The starting design is a minibinder of 81 residues that rests two helices and a loop against its target, a SnoaL-like domain-containing protein.

Target sequence: MTGTPALLRDLADRAELSELVARHSVWVDEGFADTDRLFTADVEVSSPRGEAHGIAELDALVRKGHAVYARTLHTKGNLVIEIDGDTARVRAHDLAVFVIDDTTEAVAAGIHHYRARRTAEGWRFDRLVVSPVALTEALGRAR

Starting design: GPYSAYEKFAPDPDDPDGRPIAVIVYTNEDGETVEVPLDDSFDQVAKVILRRLVRIARNGDEESRRVALAKIRRMIEIHRQ

Predicted complex (target, then binder):
């Protein structure tokens, strides 16, 4: 039989990968702290905001792109996780609100395609491709 | 004045035969006309918000235009830092 330790490792890996995706949202929304707890030093990112190779380029890209917002709220869901030994792929939906001020916001929706690898300190993403689906102003507030 | 901001389109200097890029045009606090191309240095969400604010600054009532223009100025100042 596969054994209880192997099942526990699989469940723990899935839980850690799910948590890592959630921490990506927190990282964006709370000021990009501790990037190396989410990403490997050699991470490759491709998004509508641009491309980044490695942590230093990623940090510069995200801080510049997000400087104009007073706050953001990223919500991830519909995770599909595929684990192959010490590598994994995660596909997630992302829905985010970008706020300039109390009366000015926009909504973006997309699909995040992550690759992750197990490091000595746990799972880290080593690749992210952001595929936009929709980008629109938020609905509903009268002036 | 009745138009304190608007957008125009200019050839992309990196792809002159491709699609034009949007350029927002607005008056700064010193009364000077500023032209800002919405190129790839901008976050895509920020471009959507800026273009909305330009429409408000062009077409809104006096209070809405003034508020939108102030927001455009602030966003561009942050972007240029």
């Amino acid at each position: 039989m596969t054994g209880t330790p192997a099942l526990l490792r699989d469940l723990a890996d899935r839980a850690e990968l799910s948590e890592l995706v959630a921490r990506h949202s927190v990282w964006v929304d709370e000021g990009f702290a501790d990037t190396d707890r989410l990403f490997t030093a050699d991470v490759e990112v491709s998004s509508p905001r641009g491309e980044a190779h490695g942590i230093a380029e990623l940090d510069a890209l995200v801080r510049k792109g997000h400087a104009v917002y007073a706050r953001t709220l990223h919500t991830k869901g519909n995770l599909v996780i595929e684990i192959d030994g010490d590598t994994a792929r995660v596909r997630a939906h992302d829905l985010a609100v970008f706020v300039i001020d109390d009366t000015t916001e926009a909504v973006a929706a997309g699909i995040h395609h992550y690759r992750a690898r197990r490091t000595a300190e746990g799972w880290r993403f080593d690749r992210l491709v952001v595929s936009p689906v929709a980008l629109t102003e938020a609905l509903g507030r009268a002036r | 004045g009745p138009y304190s901001a608007y957008e125009k389109f200019a050839p992309d200097p990196d792809d002159p035969d491709g699609r034009p890029i949007a350029v927002i045009v607005y008056t700064n606090e010193d009364g000077e006309t500023v032209e800002v191309p919405l190129d790839d240095s901008f976050d895509q969400v920020a471009k959507v918000i800026l273009r909305r604010l330009v429409r408000i600054a062009r077409n809104g009532d006096e209070e809405s235009r003034r508020v939108a223009l102030a927001k455009i100025r602030r966003m561009i100042e942050i972007h240029r830092q």

On the binder's first helix, V45, V48 and I49 cover a largely nonpolar patch formed by target Y69, F98, I100, A106 and L135, while R52 and R55 pair with target E137. On the second helix, K71 pairs with target D101, and M75 and I78 lie against target V68. Binder D43, in the loop, reaches target R49 and Y69.

All structures and outcomes here are computed, with nothing measured in the lab. Each mutant is compared with the baseline, the best design so far, and its changes carry forward only if it becomes the new baseline.

## Mutant 1: S41W/I49R

Binder S41, in the loop, only grazes target K64, while I49 sits against target I100 and A106. The pair is computed to be strongly unfavorable, and no reliable pose emerges. Burying a charge in the nonpolar patch is a plausible cause, though the bulky tryptophan may contribute.

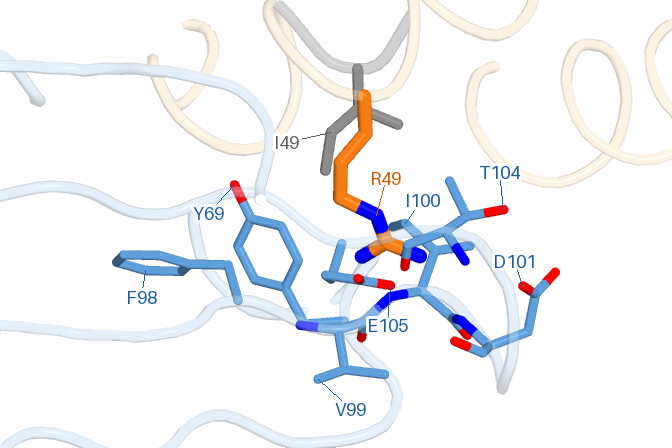
I49R laid onto the baseline pose near target F98, I100 and E105, with the old side chain gray, the new one orange and target residues blue. The close-ups each come from a single predicted structure, whose polar contacts are dashed; the text counts only contacts that most of the models share.

## Mutant 2: R52N/K71H

Binder R52 forms a salt bridge with target E137; K71 forms one with target D101 and hydrogen bonds to target T103 and T104. Replacing both is computed to be highly unfavorable. The binder's placement becomes uncertain, perhaps because shorter, mostly neutral side chains cannot maintain either charge pair.

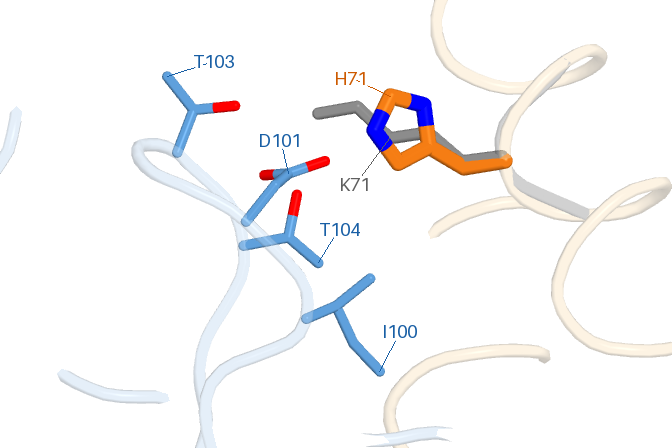
K71H laid onto the baseline pose, with target D101, T103 and T104.

## Mutant 3: V45I/H79Y

Binder V45 nestles among target Y69, F98 and L135, whereas H79, on the second helix, brushes target K64 and V68. The mutant is computed to be unfavorable. Both side chains grow, so crowding is possible, but there is no dependable pose to confirm it.

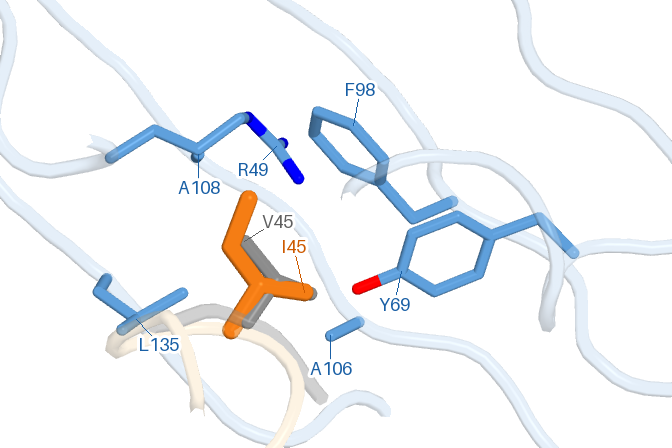
V45I among target Y69, F98 and L135.

## Mutant 4: I49V/H79F

This mutant trims binder I49, which touches target I100 and A106, and puts phenylalanine at the lightly engaged H79. The result is computed to be unfavorable, with no settled pose. Valine may cover the nonpolar patch less fully, although its effect cannot be separated from phenylalanine's.

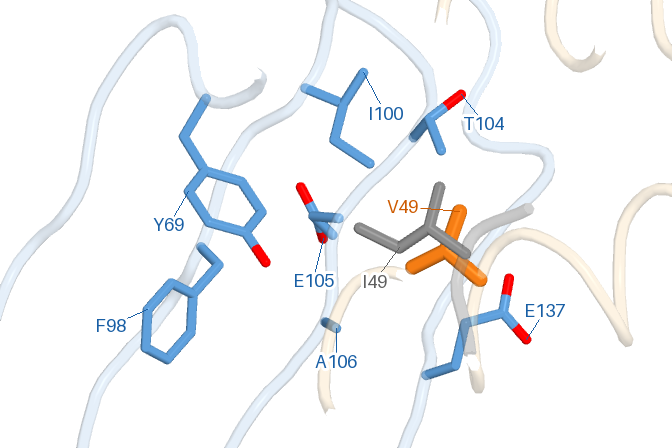
I49V beside target F98, I100 and A106.

## Mutant 5: V45A/K71I

Binder V45 contacts target Y69, F98 and L135, and K71 engages target D101, T103 and T104. Together the changes are computed to be very unfavorable, leaving the complex poorly defined. Isoleucine cannot supply lysine's charge or hydrogen bonds, and alanine may offer too little nonpolar surface.

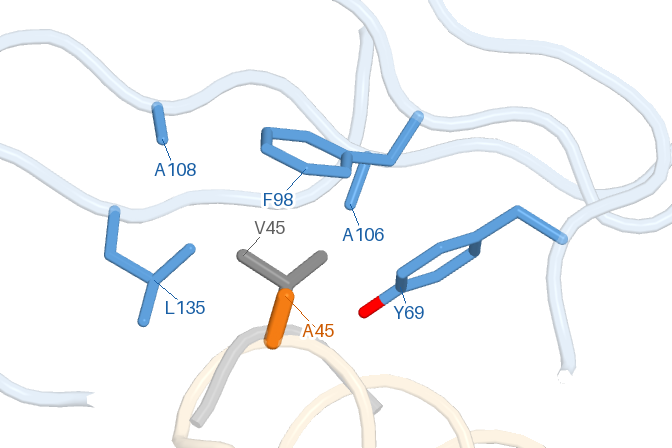
V45A laid onto the baseline pose, near target Y69, F98 and L135.

## Mutant 6: R74A/I78L

On the binder's second helix, R74 has no lasting target contact, while I78 leans on target A67 and V68. This combination is computed to be unfavorable. Leucine's different branching might fit less well, but without a trustworthy pose the cause remains open.

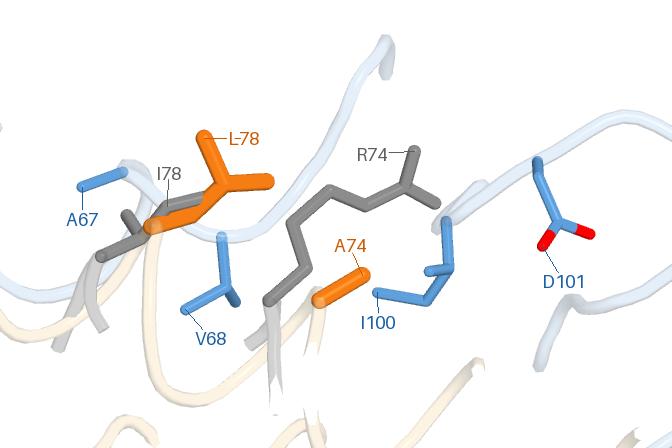
R74A/I78L with target A67, V68, I100 and D101.

## Mutant 7: R52V/R74L

Two binder arginines become nonpolar: R52, the partner of target E137, and R74, which has no regular partner. The effect is computed to be strongly unfavorable, and the binder finds no clear position. The lost salt bridge is a likely contributor, since valine has neither the reach nor the charge.

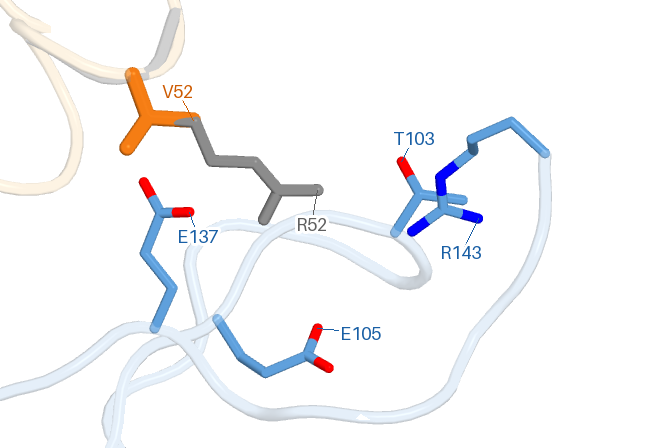
R52V laid onto the baseline pose, near target E105 and E137.

## Mutant 8: D43E/I49F

Binder D43 pairs with target R49, touches target G65 and hydrogen bonds to target Y69; binder I49 meets target I100 and A106. Enlarging both is computed to be highly unfavorable. No credible pose results even though charge and nonpolar character are preserved, suggesting that shape matters at one or both sites.

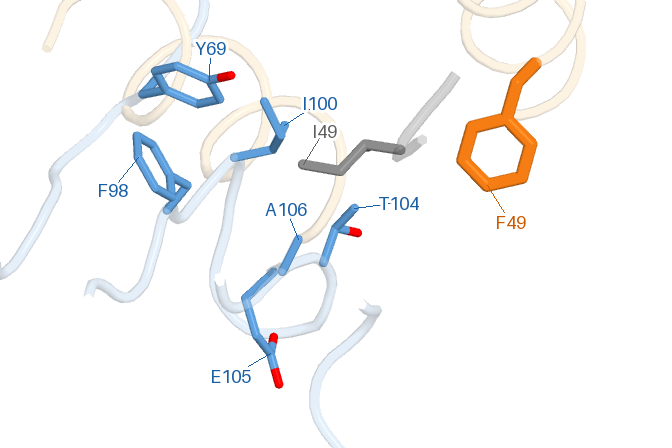
I49F laid onto the baseline pose, beside target F98, I100 and A106.

## Mutant 9: E32L/K71I

Binder E32, on the third strand, makes no steady contact, whereas K71 bonds with target D101, T103 and T104. The mutant is computed to be very unfavorable and cannot be placed reliably. K71I is the likelier cause, as it offers hydrocarbon to a polar site.

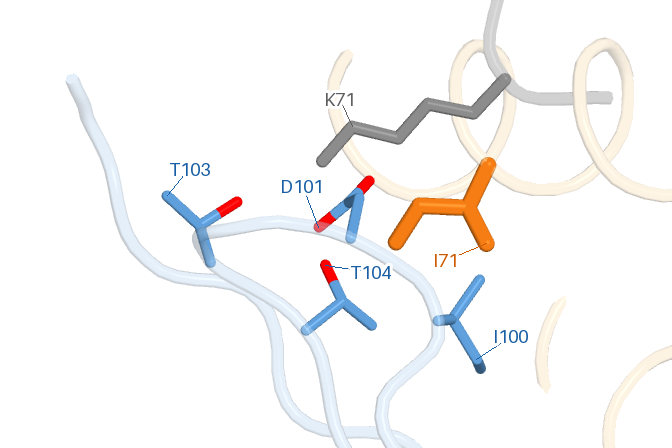
K71I beside target D101, T103 and T104.

## Mutant 10: S41D/V45L

Binder S41 skims target K64, and V45 fits against target Y69, F98 and L135. These changes are computed to be strongly unfavorable, and the pose is unresolved. Leucine may be too long for the site, or the added charge may disturb the loop.

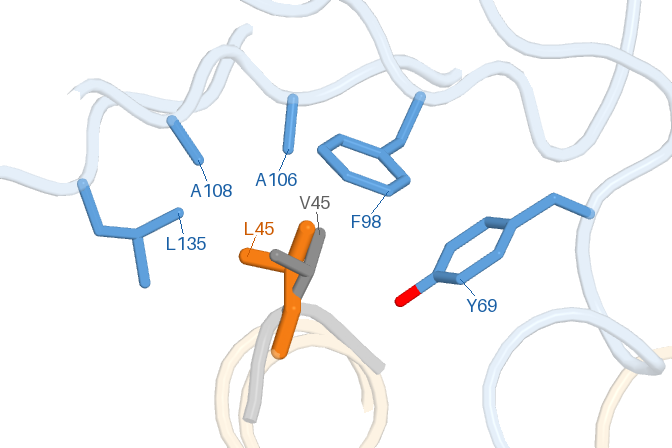
V45L among target Y69, F98 and L135.

## Mutant 11: D40N/V48F

Binder D40, in the loop, has no persistent contact, and V48, on the first helix, touches only target L135. The pair is computed to be favorable and becomes the baseline. N40 now rests against target R49, while F48 spreads across target A106, L135, T136 and E137. The ring probably covers surface that valine cannot reach, but both changes add contacts, so neither earns sole credit.

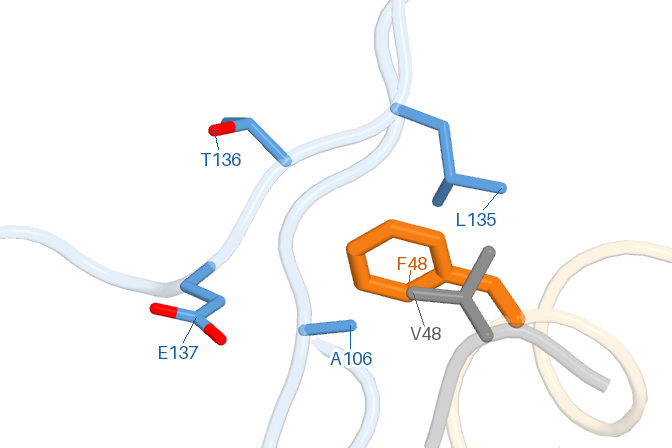
V48F with target A106, L135, T136 and E137.

## Mutant 12: I49K/L53N

On the binder's first helix, I49 lies against target I100 and A106, while L53 has no consistent contact. Making both polar is computed to be highly unfavorable, with no convincing pose. Like arginine, lysine at position 49 probably suits the nonpolar patch poorly, and asparagine may also weaken the helix.

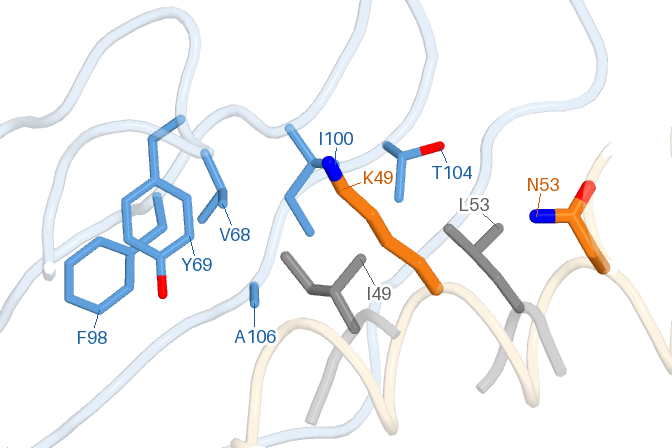
I49K/L53N near target F98, I100, T104 and A106.

## Mutant 13: V45I/H79Y

These changes return on the D40N/V48F baseline, where binder V45 touches target Y69, F98 and L135, and the H79 backbone hydrogen bonds to target K64. Here they are computed to be strongly unfavorable. I45 keeps valine's partners and adds target A108. Y79 trades the K64 bond for one to the backbone of target G65 and touches target V68, while binder D43 loses its G65 contact. The larger residues may displace the loop, so added contacts need not mean a better fit.

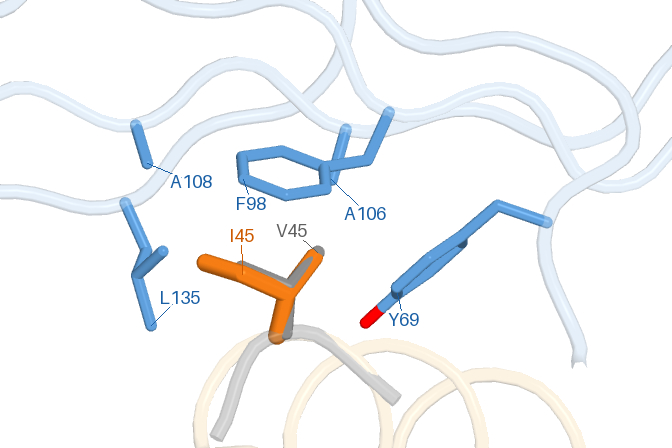
V45I among target Y69, F98, A108 and L135.

## Mutant 14: I21L/V45P

Binder I21, on the second strand, has no stable target contact; V45, near the start of the first helix, meets target Y69, F98 and L135. This mutant is computed to be strongly favorable, and both changes join the baseline.

L21 stays out of the interface, and P45 retains target F98 and L135 but leaves Y69. The backbones of binder N40 and S41 gain hydrogen bonds to target R49, which loses its salt bridge with binder D43, and binder I49 gains contact with target E105. Proline restricts the backbone and often suits a helix's first turn, so it may set the adjoining loop in a better position. An indirect effect of I21L cannot be excluded.

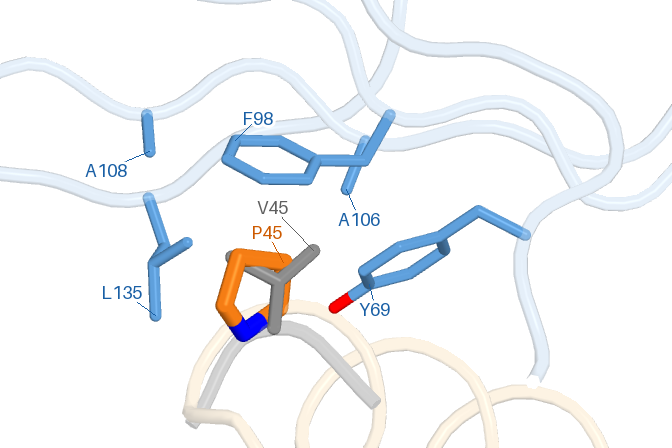
V45P among target Y69, F98 and L135.

## Mutant 15: S41Y/K71H

Binder S41 now bonds through its backbone to target R49, and K71 still holds target D101, T103 and T104. Changing both is computed to be very unfavorable, and the placement is unreliable. Histidine probably replaces lysine's charged tip poorly, while tyrosine may disrupt the loop.

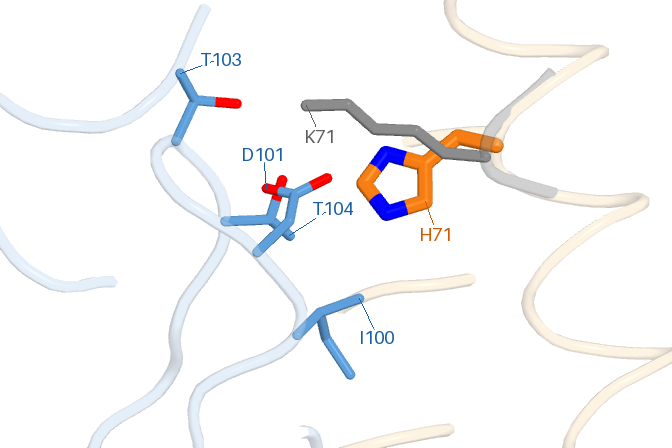
K71H beside target D101, T103 and T104.

## Mutant 16: N40G/P45Y

Binder N40 lies against target R49 and hydrogen bonds with it, while P45 touches target F98 and L135. The outcome is computed to be highly unfavorable, with no well-defined complex. Glycine may loosen the loop, and tyrosine both removes proline's constraint and adds bulk that the site may not accommodate.

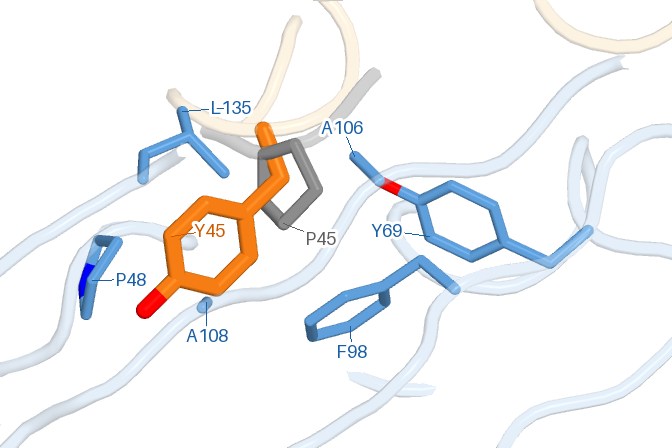
P45Y near target P48, Y69, F98 and L135.

## Mutant 17: K71H/R80D

On the binder's second helix, K71 links target D101, T103 and T104, and R80 just reaches target K64. The pair is computed to be strongly unfavorable. H71 still touches and hydrogen bonds to D101, but the salt bridge and threonine bonds disappear; D80 remains marginal. Binder N40 loses its backbone bond to target R49, while binder D43, P45 and L53 gain contacts with target R49, Y69 and T104, respectively. These gains apparently cannot replace lysine's network, though the charge reversal at position 80 may also matter.

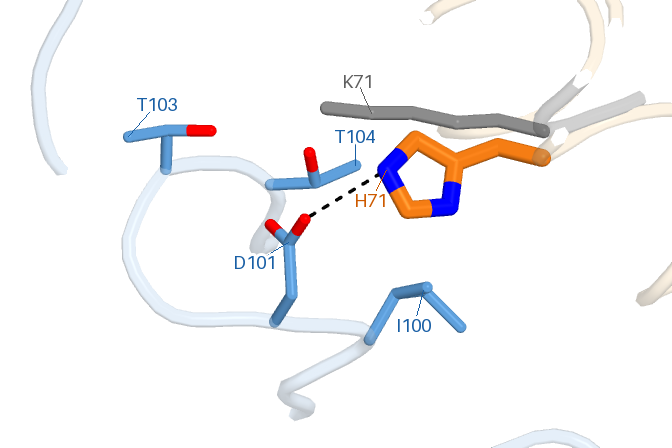
K71H with target I100, D101, T103 and T104.

## Mutant 18: R52H/K71S

Binder R52 pairs with target E137 and hydrogen bonds to the backbone of target E105; K71 bonds with target D101, T103 and T104. Shortening both is computed to be very unfavorable. No dependable pose remains, probably because neither replacement sustains its salt bridge.

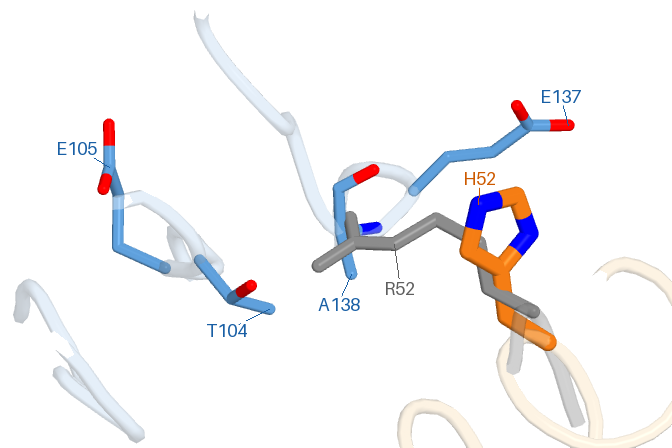
R52H near target E105 and E137.

## The best design and what the target wants

The best design is mutant 14, which carries I21L/D40N/V45P/V48F. Relative to the start it is computed to be strongly favorable, and its interface is predicted with confidence.

Final design: GPYSAYEKFAPDPDDPDGRPLAVIVYTNEDGETVEVPLDNSFDQPAKFILRRLVRIARNGDEESRRVALAKIRRMIEIHRQ

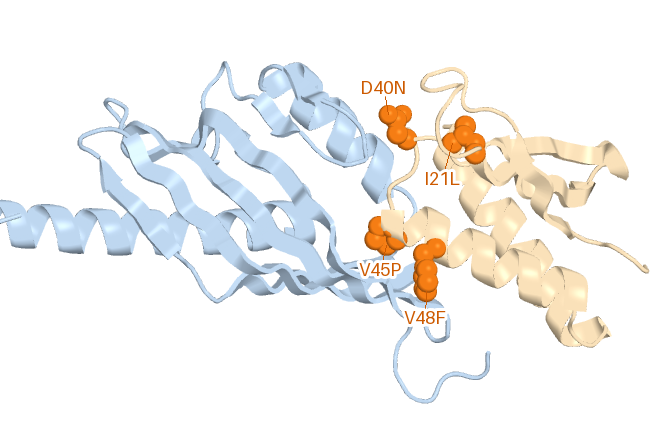
The whole final complex, with the target pale blue, the binder pale orange and the side chains that differ from the start as orange spheres.

The predictions favor a closely fitted nonpolar center on the binder's first helix: proline at 45 against target F98 and L135, phenylalanine at 48 over target A106, L135 and T136, and isoleucine at 49 against target I100 and A106. Around it they favor long, positive side chains, with binder R52 facing target E137 and binder K71 facing target D101, T103 and T104. In the binder's loop, N40 and S41 hydrogen bond to target R49, and D43 to target Y69. Binder M75 and I78 extend the nonpolar contact across target I100, A67 and V68.

Because every mutant pairs two changes, preferences at single positions are inferences. With that limit, the predictions argue against shortening or neutralizing binder R52 and K71, against charging or resizing I49, and against alanine, isoleucine, leucine or tyrosine at position 45.